# Editing a nanobody against a Phenylobacterium DnaA-domain protein

The surface this nanobody covers is mostly helical, with charged side chains lying beside hydrophobic ones. It belongs to a chromosomal replication initiator DnaA C-terminal domain-containing protein from an unclassified Phenylobacterium. Nothing here is measured in a laboratory: all structures and effects on binding are computed.

Target sequence, possibly a single domain: MWRGGSSEIVRRRWGHTEARARAAWVLAADLAADAMGADMRKVVQHHTGGRGRTVDDRTAQARKLACYLGSVTADVAPERLGQASGLNRATIHKHCRWVEDQRDRPEFDALVQKLEAVLIGMCARVVLANLAELEEGEA

Starting nanobody: QVQLVESGGGLVQPGGRLRLSCAASGFILSLRPVQWYRQSPGTERELVAAIDAAPFNIDYGDSVKGRFTISRDNAKTTVYLEMNSLKPEDTATYYCSARQSGTQYWGRGTQVTVSS

Predicted structure:
Amino acid sequence: MWRGGSSEIVRRRWGHTEARARAAWVLAADLAADAMGADMRKVVQHHTGGRGRTVDDRTAQARKLACYLGSVTADVAPERLGQASGLNRATIHKHCRWVEDQRDRPEFDALVQKLEAVLIGMCARVVLANLAELEEGEA
Amino acid sequence: QVQLVESGGGLVQPGGRLRLSCAASGFILSLRPVQWYRQSPGTERELVAAIDAAPFNIDYGDSVKGRFTISRDNAKTTVYLEMNSLKPEDTATYYCSARQSGTQYWGRGTQVTVSS
């Protein structure tokens, strides 16, 4: 399945498996929870949100940021991210728009840029490790 | 492996100024909220100031509002607490704190003594 350079593979195939999509979601949720001062367990536990707001504001914002990092930054397809997070596509889309709007504020944009770099680095290390394992196994 | 280190404490006269610093190793302070707490002997730790990762919110304890300022450096690797108009009641050990992956981390503290 792997073809081309590792950066090309990372961009196009980041979350193409269920396992990678789940890993990207969990990493994104951990980073987002820390950034917003939220409990990561609450961020990842929420499957549907129920009727109305049942979580504190920091958890809600962390979930929105986690959606953005998983979908836009890690390039996880909406279906895969939905499966990993338990959120529907409409909710994921709304969350990503919210984050994009908040990035008009320079300080928030700078934070997101740093979080993006961290997440990409984490995911790139996983892809590079898998590529090295495949090359070793084909020797 | 995570370590927070406070510095800048000392002895100062009432009305004086100090600036405390909080630095980290093993994780990045710019990616998360940071808090300053203080504790005098025989009391509970009390929140002094808090700053979000993106400065959406800055909060102060009522007793320090208008006198203390929490901030980050330009690189956002260090968090400061600027303390002005110091009073004997501000005498305490000051701790910085931050959270990573569900765990709250604390520094060892720096002593601030305001002698009357």

Numbering runs sequentially along each chain, without an antibody numbering scheme. Every edit is to the binder, in its loops CDR1, CDR2 and CDR3. Each variant is compared with the reference, the best design so far, which is initially the starting nanobody.

## Alanine in place of Arg32, leucine in place of Asp52, asparagine in place of Arg99, tyrosine in place of Ser101

This variant scores far below the reference and has no reliable pose. In the reference, Arg32 of CDR1 forms a salt bridge with target Asp34, and Asp52 of CDR2 forms one with target Arg58. In CDR3, Ser101 hydrogen-bonds to target Asp30 and Asp34, while Arg99 only grazes the surface. Removing so much polar pairing at once may explain the loss.

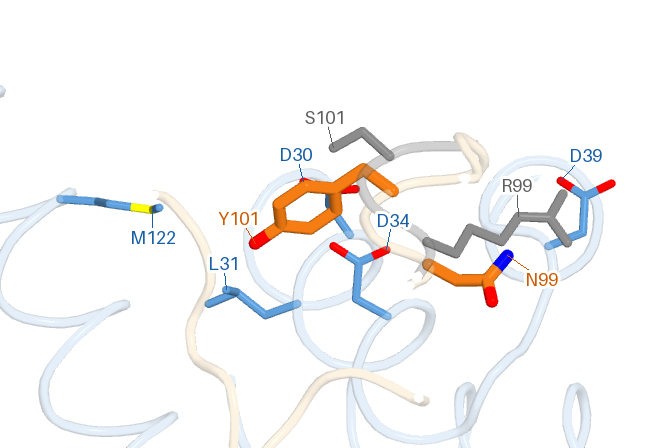
Tyrosine in place of Ser101 and asparagine in place of Arg99, overlaid on the reference pose near target Asp30 and Asp34, with old side chains gray, new ones orange and target residues blue. Each close-up shows one of several predicted models, with close polar atoms joined by dashes; the description keeps to bonds found in a majority of the models.

## Alanine in place of Pro55, asparagine in place of Arg99

The pair is predicted to weaken binding greatly, leaving the pose uncertain. Pro55 of CDR2 only brushes target Arg105 and Glu107, and Arg99 is similarly peripheral, so contacts do not explain the result. Proline restricts the backbone, and alanine might loosen the loop.

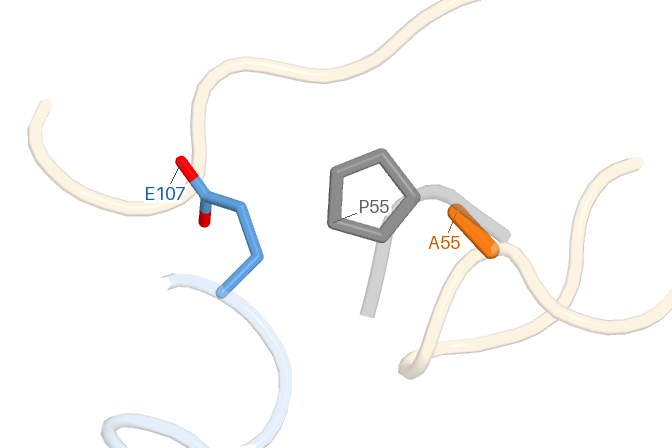
Alanine in place of Pro55, near target Glu107.

## Valine in place of Ser30, glutamate in place of Ala53

The result falls far below the reference, with no dependable placement. Ser30 of CDR1 has little contact, but Ala53 of CDR2 rests on target Leu111. A long, charged side chain plausibly fits poorly against that leucine.

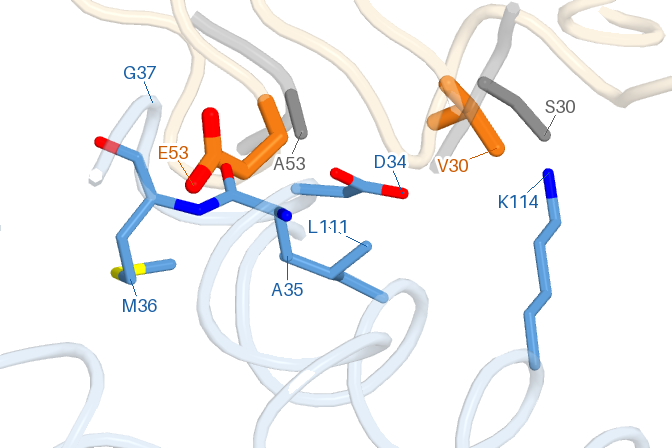
Glutamate in place of Ala53 and valine in place of Ser30, overlaid on the reference pose near target Leu111 and Lys114.

## Leucine in place of Asp52, serine in place of Arg99

Predicted binding is much weaker, and the model cannot settle on a pose. Leucine cannot reproduce Asp52's salt bridge with target Arg58. That is the more visible loss, though the serine may contribute.

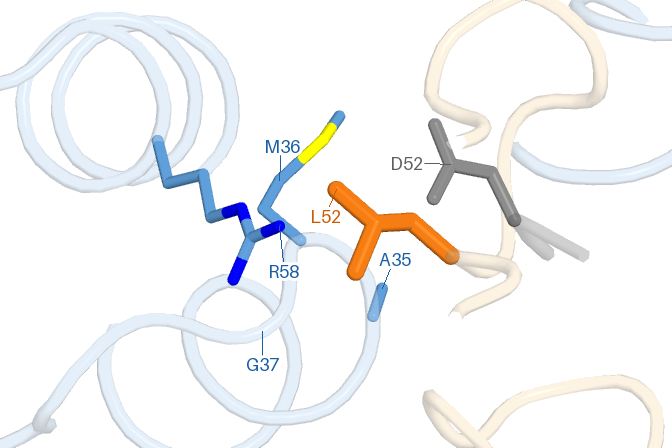
Leucine in place of Asp52, near target Met36 and Arg58.

## Valine in place of Leu31, tyrosine in place of Pro33, serine in place of Pro55, threonine in place of Ile58

Together these score far below the reference and yield no trustworthy complex. In the reference's CDR1, Leu31 lies against target Lys114 and Leu115, and Pro33 against target Gly37; the CDR2 positions contribute little contact. Valine shortens a packing side chain and two prolines disappear, so several causes are possible.

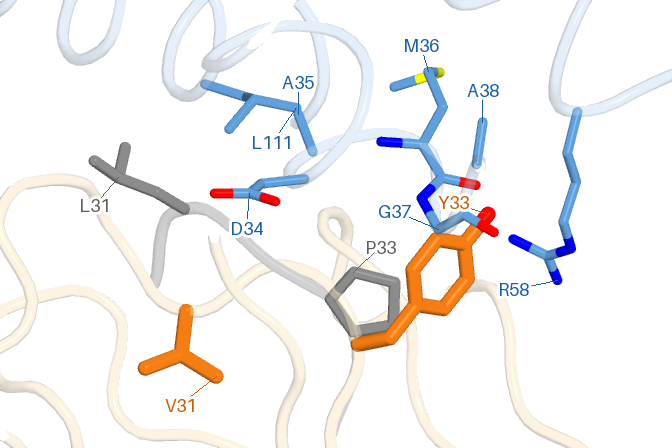
Tyrosine in place of Pro33 and valine in place of Leu31, overlaid on the reference pose near target Gly37 and Leu111.

## Glycine in place of Arg32, tyrosine in place of Ala54, isoleucine in place of Phe56, alanine in place of Ser101

A large drop in predicted binding follows, with the pose unresolved. The edits remove the side chains that pair with target Asp30 and Asp34. Tyrosine may also crowd the spot where Ala54 of CDR2 meets target Phe108 and Leu111. Nearby, the binder's Phe56 has no consistent contact in this reference.

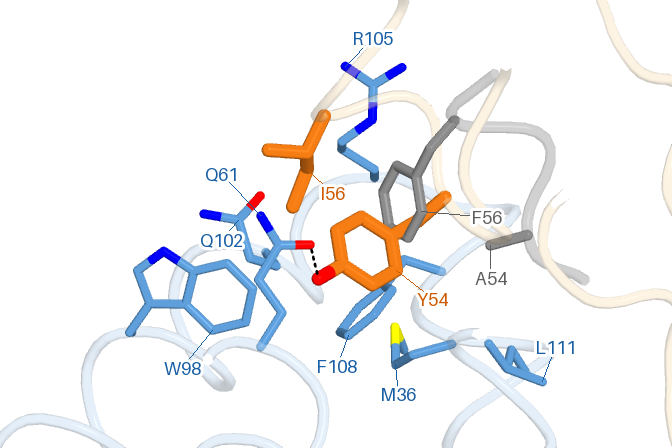
Tyrosine in place of Ala54 and isoleucine in place of Phe56, near target Trp98, Phe108 and Leu111.

## Arginine in place of Ser30, asparagine in place of Ala53, tyrosine in place of Phe56, asparagine in place of Arg99

This combination scores far below the reference and cannot be placed with confidence. Of the replaced residues, only Ala53 makes firm contact, and its hydrophobic partner, target Leu111, again receives a polar neighbor. Arginine at 30 might also be repelled by target Lys114.

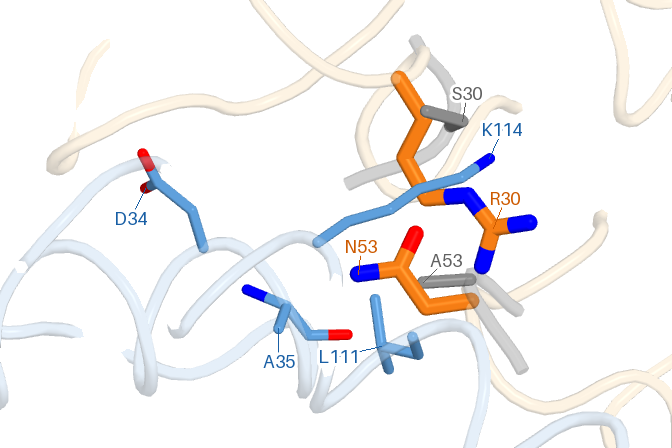
Arginine in place of Ser30 and asparagine in place of Ala53, overlaid on the reference pose near target Leu111 and Lys114.

## Phenylalanine in place of Leu31, serine in place of Ala53, tyrosine in place of Pro55, glutamine in place of Asn57

These edits are predicted to weaken binding sharply, and no clear pose emerges. Leu31 and Ala53 both lie against the target helix bearing Leu111 and Leu115, where a rigid ring and a hydroxyl may fit less well. Asn57 of CDR2 has no lasting contact, and the loss of Pro55 further clouds the cause.

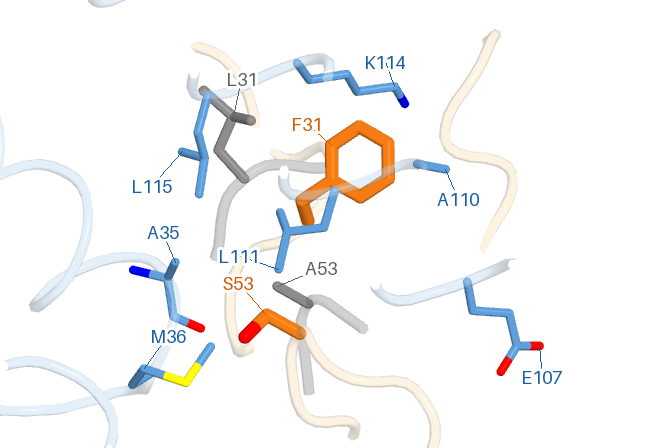
Phenylalanine in place of Leu31 and serine in place of Ala53, overlaid on the reference pose near target Leu111, Lys114 and Leu115.

## Isoleucine in place of Leu31, asparagine in place of Arg99

This variant scores above the reference. Isoleucine keeps leucine's contacts with target Lys114 and Leu115 and also reaches target Leu111, so its different branching may suit this hydrophobic patch. Asn99 only skims target Asp34. Its presence here suggests that it was not the sole cause of earlier losses. Both edits carry forward into the new reference.

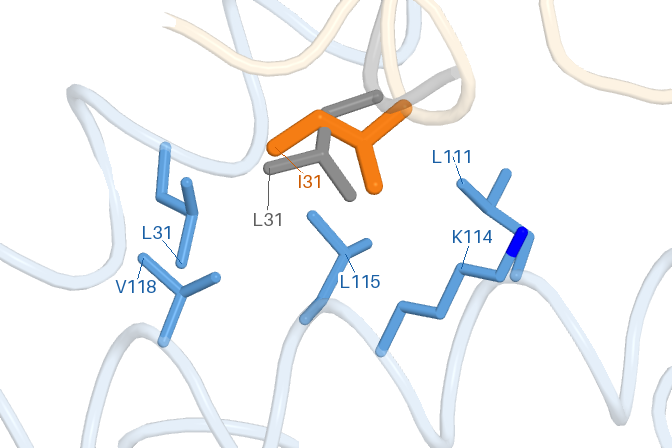
Isoleucine in place of Leu31, near target Leu111, Lys114, Leu115 and Val118.

## Valine in place of Ile31, threonine in place of Arg32, glutamine in place of Asn57, threonine in place of Ser101

Against the updated reference, predicted binding falls steeply and the pose becomes unreliable. Valine offers less surface to target Leu111 and Leu115, and threonine at 32 cannot form a salt bridge with target Asp34. Threonine at 101 retains a hydroxyl but adds a methyl group that could hinder hydrogen bonding.

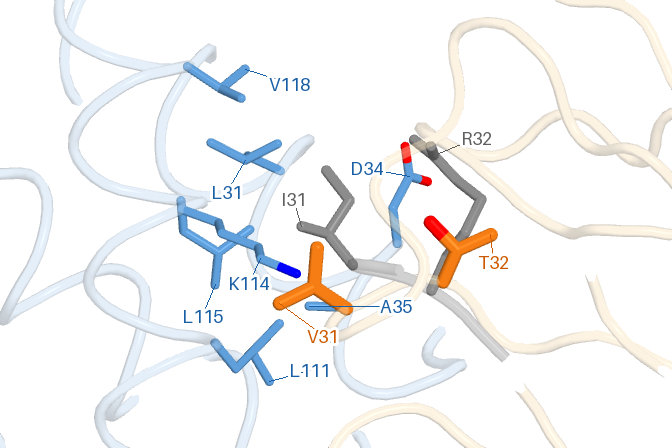
Valine in place of Ile31 and threonine in place of Arg32, overlaid on the reference pose near target Asp34, Leu111 and Leu115.

## Leucine in place of Ile31, histidine in place of Arg32, tyrosine in place of Pro33, arginine in place of Gln100

The set is predicted to strengthen binding greatly. Where Pro33 touched target Ala35 and Gly37, Tyr33 lies against target Met36, Gly37 and Arg58, and its backbone hydrogen-bonds to that of target Asp34. Unlike proline, tyrosine has a backbone NH to donate, which may help. The binder's Ala53 gains packing and a backbone hydrogen bond with target Ala35, and its Asp52 now rests on target Met36.

His32 touches target Asp34 without the former salt bridge, Leu31 gives up target Leu111, and Arg100 in CDR3 stays peripheral. Closer backbone pairing plausibly outweighs these losses. Still, no edit is isolated, and Tyr33 appeared earlier in a variant that scored poorly. All four carry forward, alongside Asn99.

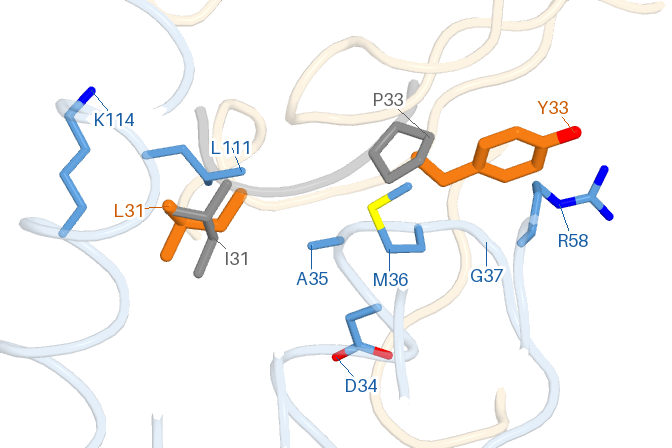
Leucine in place of Ile31 and tyrosine in place of Pro33, near target Asp34, Met36, Gly37, Arg58 and Leu111.

## Phenylalanine in place of Tyr33, asparagine in place of Asp52, threonine in place of Phe56, aspartate in place of Gly102

This variant lands far below the new reference, without a credible pose. In that reference, Phe56 nestles among target Met36, Gln61, Trp98, Gln102 and Phe108, a largely hydrophobic site that threonine is probably too small to fill. Aspartate at 102 in CDR3 also brings negative charge near target Asp34, obscuring the effects of the subtler edits at 33 and 52.

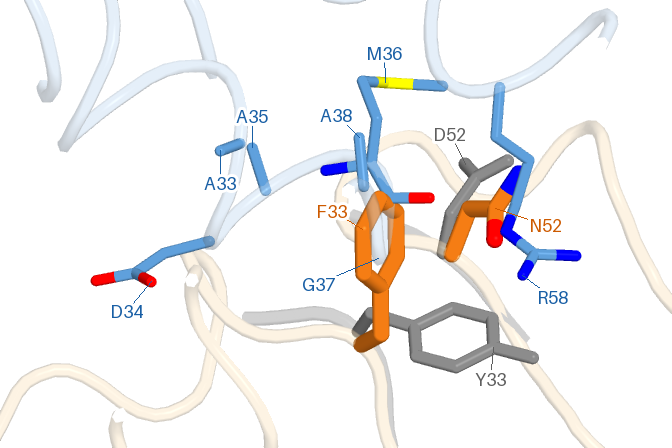
Phenylalanine in place of Tyr33 and asparagine in place of Asp52, overlaid on the reference pose near target Met36 and Arg58.

## Tyrosine in place of Leu31, aspartate in place of His32

The model predicts much weaker binding and finds no convincing placement. Aspartate would face target Asp34, inviting repulsion, while tyrosine may be too bulky for Leu31's seat against target Lys114 and Leu115.

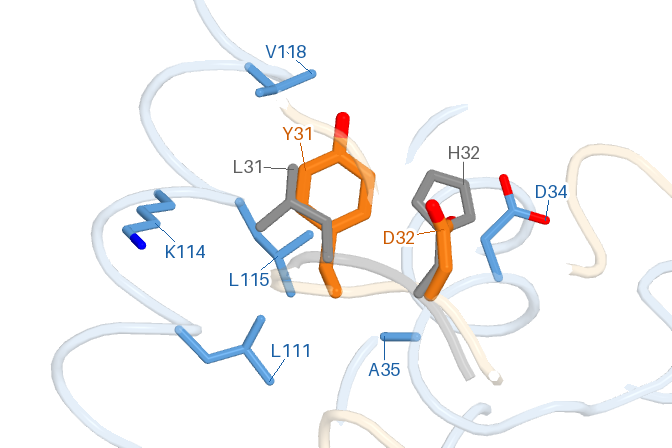
Tyrosine in place of Leu31 and aspartate in place of His32, overlaid on the reference pose near target Asp34, Lys114 and Leu115.

## Isoleucine in place of Leu31, methionine in place of Asp52, lysine in place of Asn99, histidine in place of Arg100

These changes score far below the reference and leave the pose in doubt. Isoleucine was accommodated earlier, and positions 99 and 100 hardly reach the target. Suspicion therefore leans toward methionine, which is longer than Asp52 and may crowd target Met36.

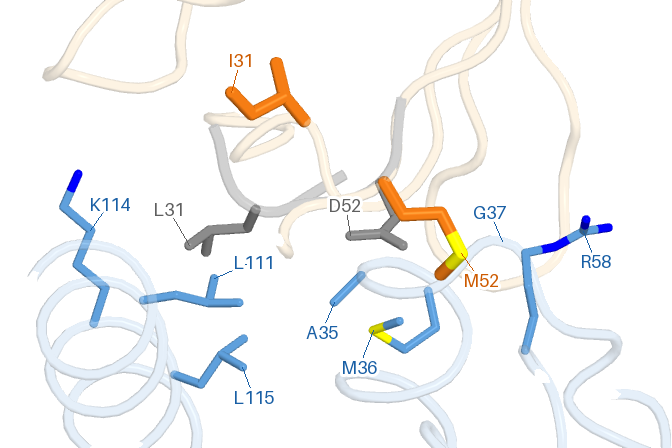
Isoleucine in place of Leu31 and methionine in place of Asp52, overlaid on the reference pose near target Met36, Arg58 and Leu115.

## Histidine in place of Tyr33, proline in place of Ala53, glutamine in place of Arg100, aspartate in place of Gly102

Binding is predicted to weaken severely, with no well-defined complex. Proline could disrupt Ala53's backbone hydrogen bond with target Ala35. The smaller ring at 33 and the more negative CDR3 beside target Asp34 may also matter.

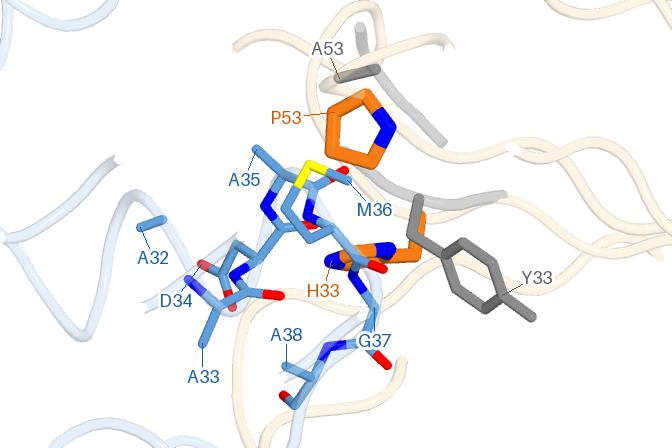
Histidine in place of Tyr33 and proline in place of Ala53, overlaid on the reference pose near target Asp34, Ala35 and Met36.

## Glutamate in place of Asp52, asparagine in place of Phe56

The pair scores far below the reference. Glu52 trades packing on target Met36 for a salt bridge with target Arg58. Asn56 hydrogen-bonds to target Glu107 but abandons phenylalanine's site by target Trp98 and Phe108. Elsewhere, the binder's Lys76 pairs with target Glu107 and its Ala54 meets target Leu111, while its Pro55 and Asn57 lose hydrogen bonds to target Arg105 and Gln61. The new polar contacts apparently cannot repay the lost packing and hydrogen bonds.

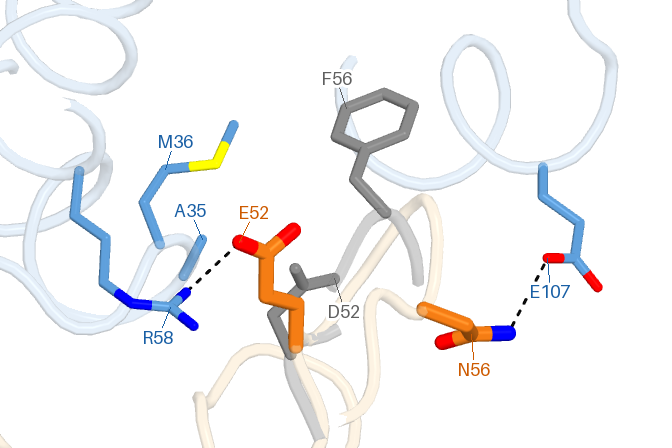
Asparagine in place of Phe56 and glutamate in place of Asp52, with the reference overlaid on the new pose near target Met36, Arg58 and Glu107.

## Tyrosine in place of Leu31, histidine in place of Tyr33

Predicted binding is far weaker than the reference's. Tyr31 keeps contact with target Lys114 but loses target Leu115. His33 preserves the backbone bond to target Asp34 and the packing on target Met36 and Gly37, but hydrogen-bonds to target Arg58 instead of lying against it. The binder's Phe56 additionally touches target Arg105. Reduced packing at either edited position could be responsible.

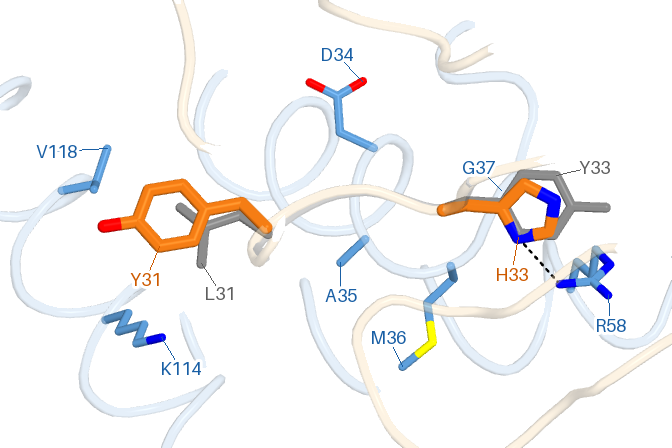
Histidine in place of Tyr33 and tyrosine in place of Leu31, near target Asp34, Met36, Arg58 and Lys114.

## The resulting design

The best design has histidine in place of Arg32, tyrosine in place of Pro33, asparagine in place of Arg99 and arginine in place of Gln100. It scores far above the starting nanobody, and its interface is predicted with confidence.

Final nanobody: QVQLVESGGGLVQPGGRLRLSCAASGFILSLHYVQWYRQSPGTERELVAAIDAAPFNIDYGDSVKGRFTISRDNAKTTVYLEMNSLKPEDTATYYCSANRSGTQYWGRGTQVTVSS

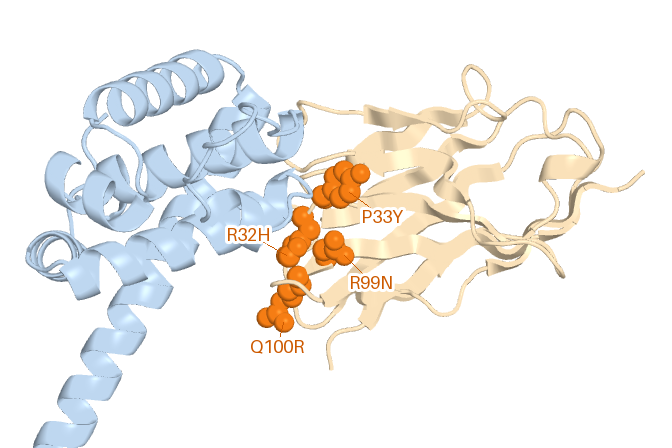
The whole final complex, with the target pale blue, the binder pale orange and side chains that differ from the start as orange spheres.

## What this target wants from a binder

The predictions favor a binder that follows the target's backbone from Asp34 to Gly37. Binder positions 33 and 53 supply the backbone hydrogen bonds, with tyrosine at 33 covering target Met36 and Arg58, and a small alanine at 53 against target Ala35 and Leu111. The preferred design also fills the site by target Trp98 and Phe108 with aromatic Phe56, and meets target Leu115 with aliphatic Leu31.

Around these, it keeps compact Asp52 and Ala54, along with Pro55 and Asn57, which hydrogen-bond to target Arg105 and Gln61. His32 and Ser101 meet the acidic patch of target Asp30 and Asp34, while positions 99 and 100 make little contact.

The predictions disfavor aromatic rings at 31, polar residues or proline at 53, small polar residues at 56, longer side chains at 52 and added negative charge near target Asp34. Because every variant combines edits, these preferences remain inferences. Overall, they favor close packing and backbone pairing over extra salt bridges.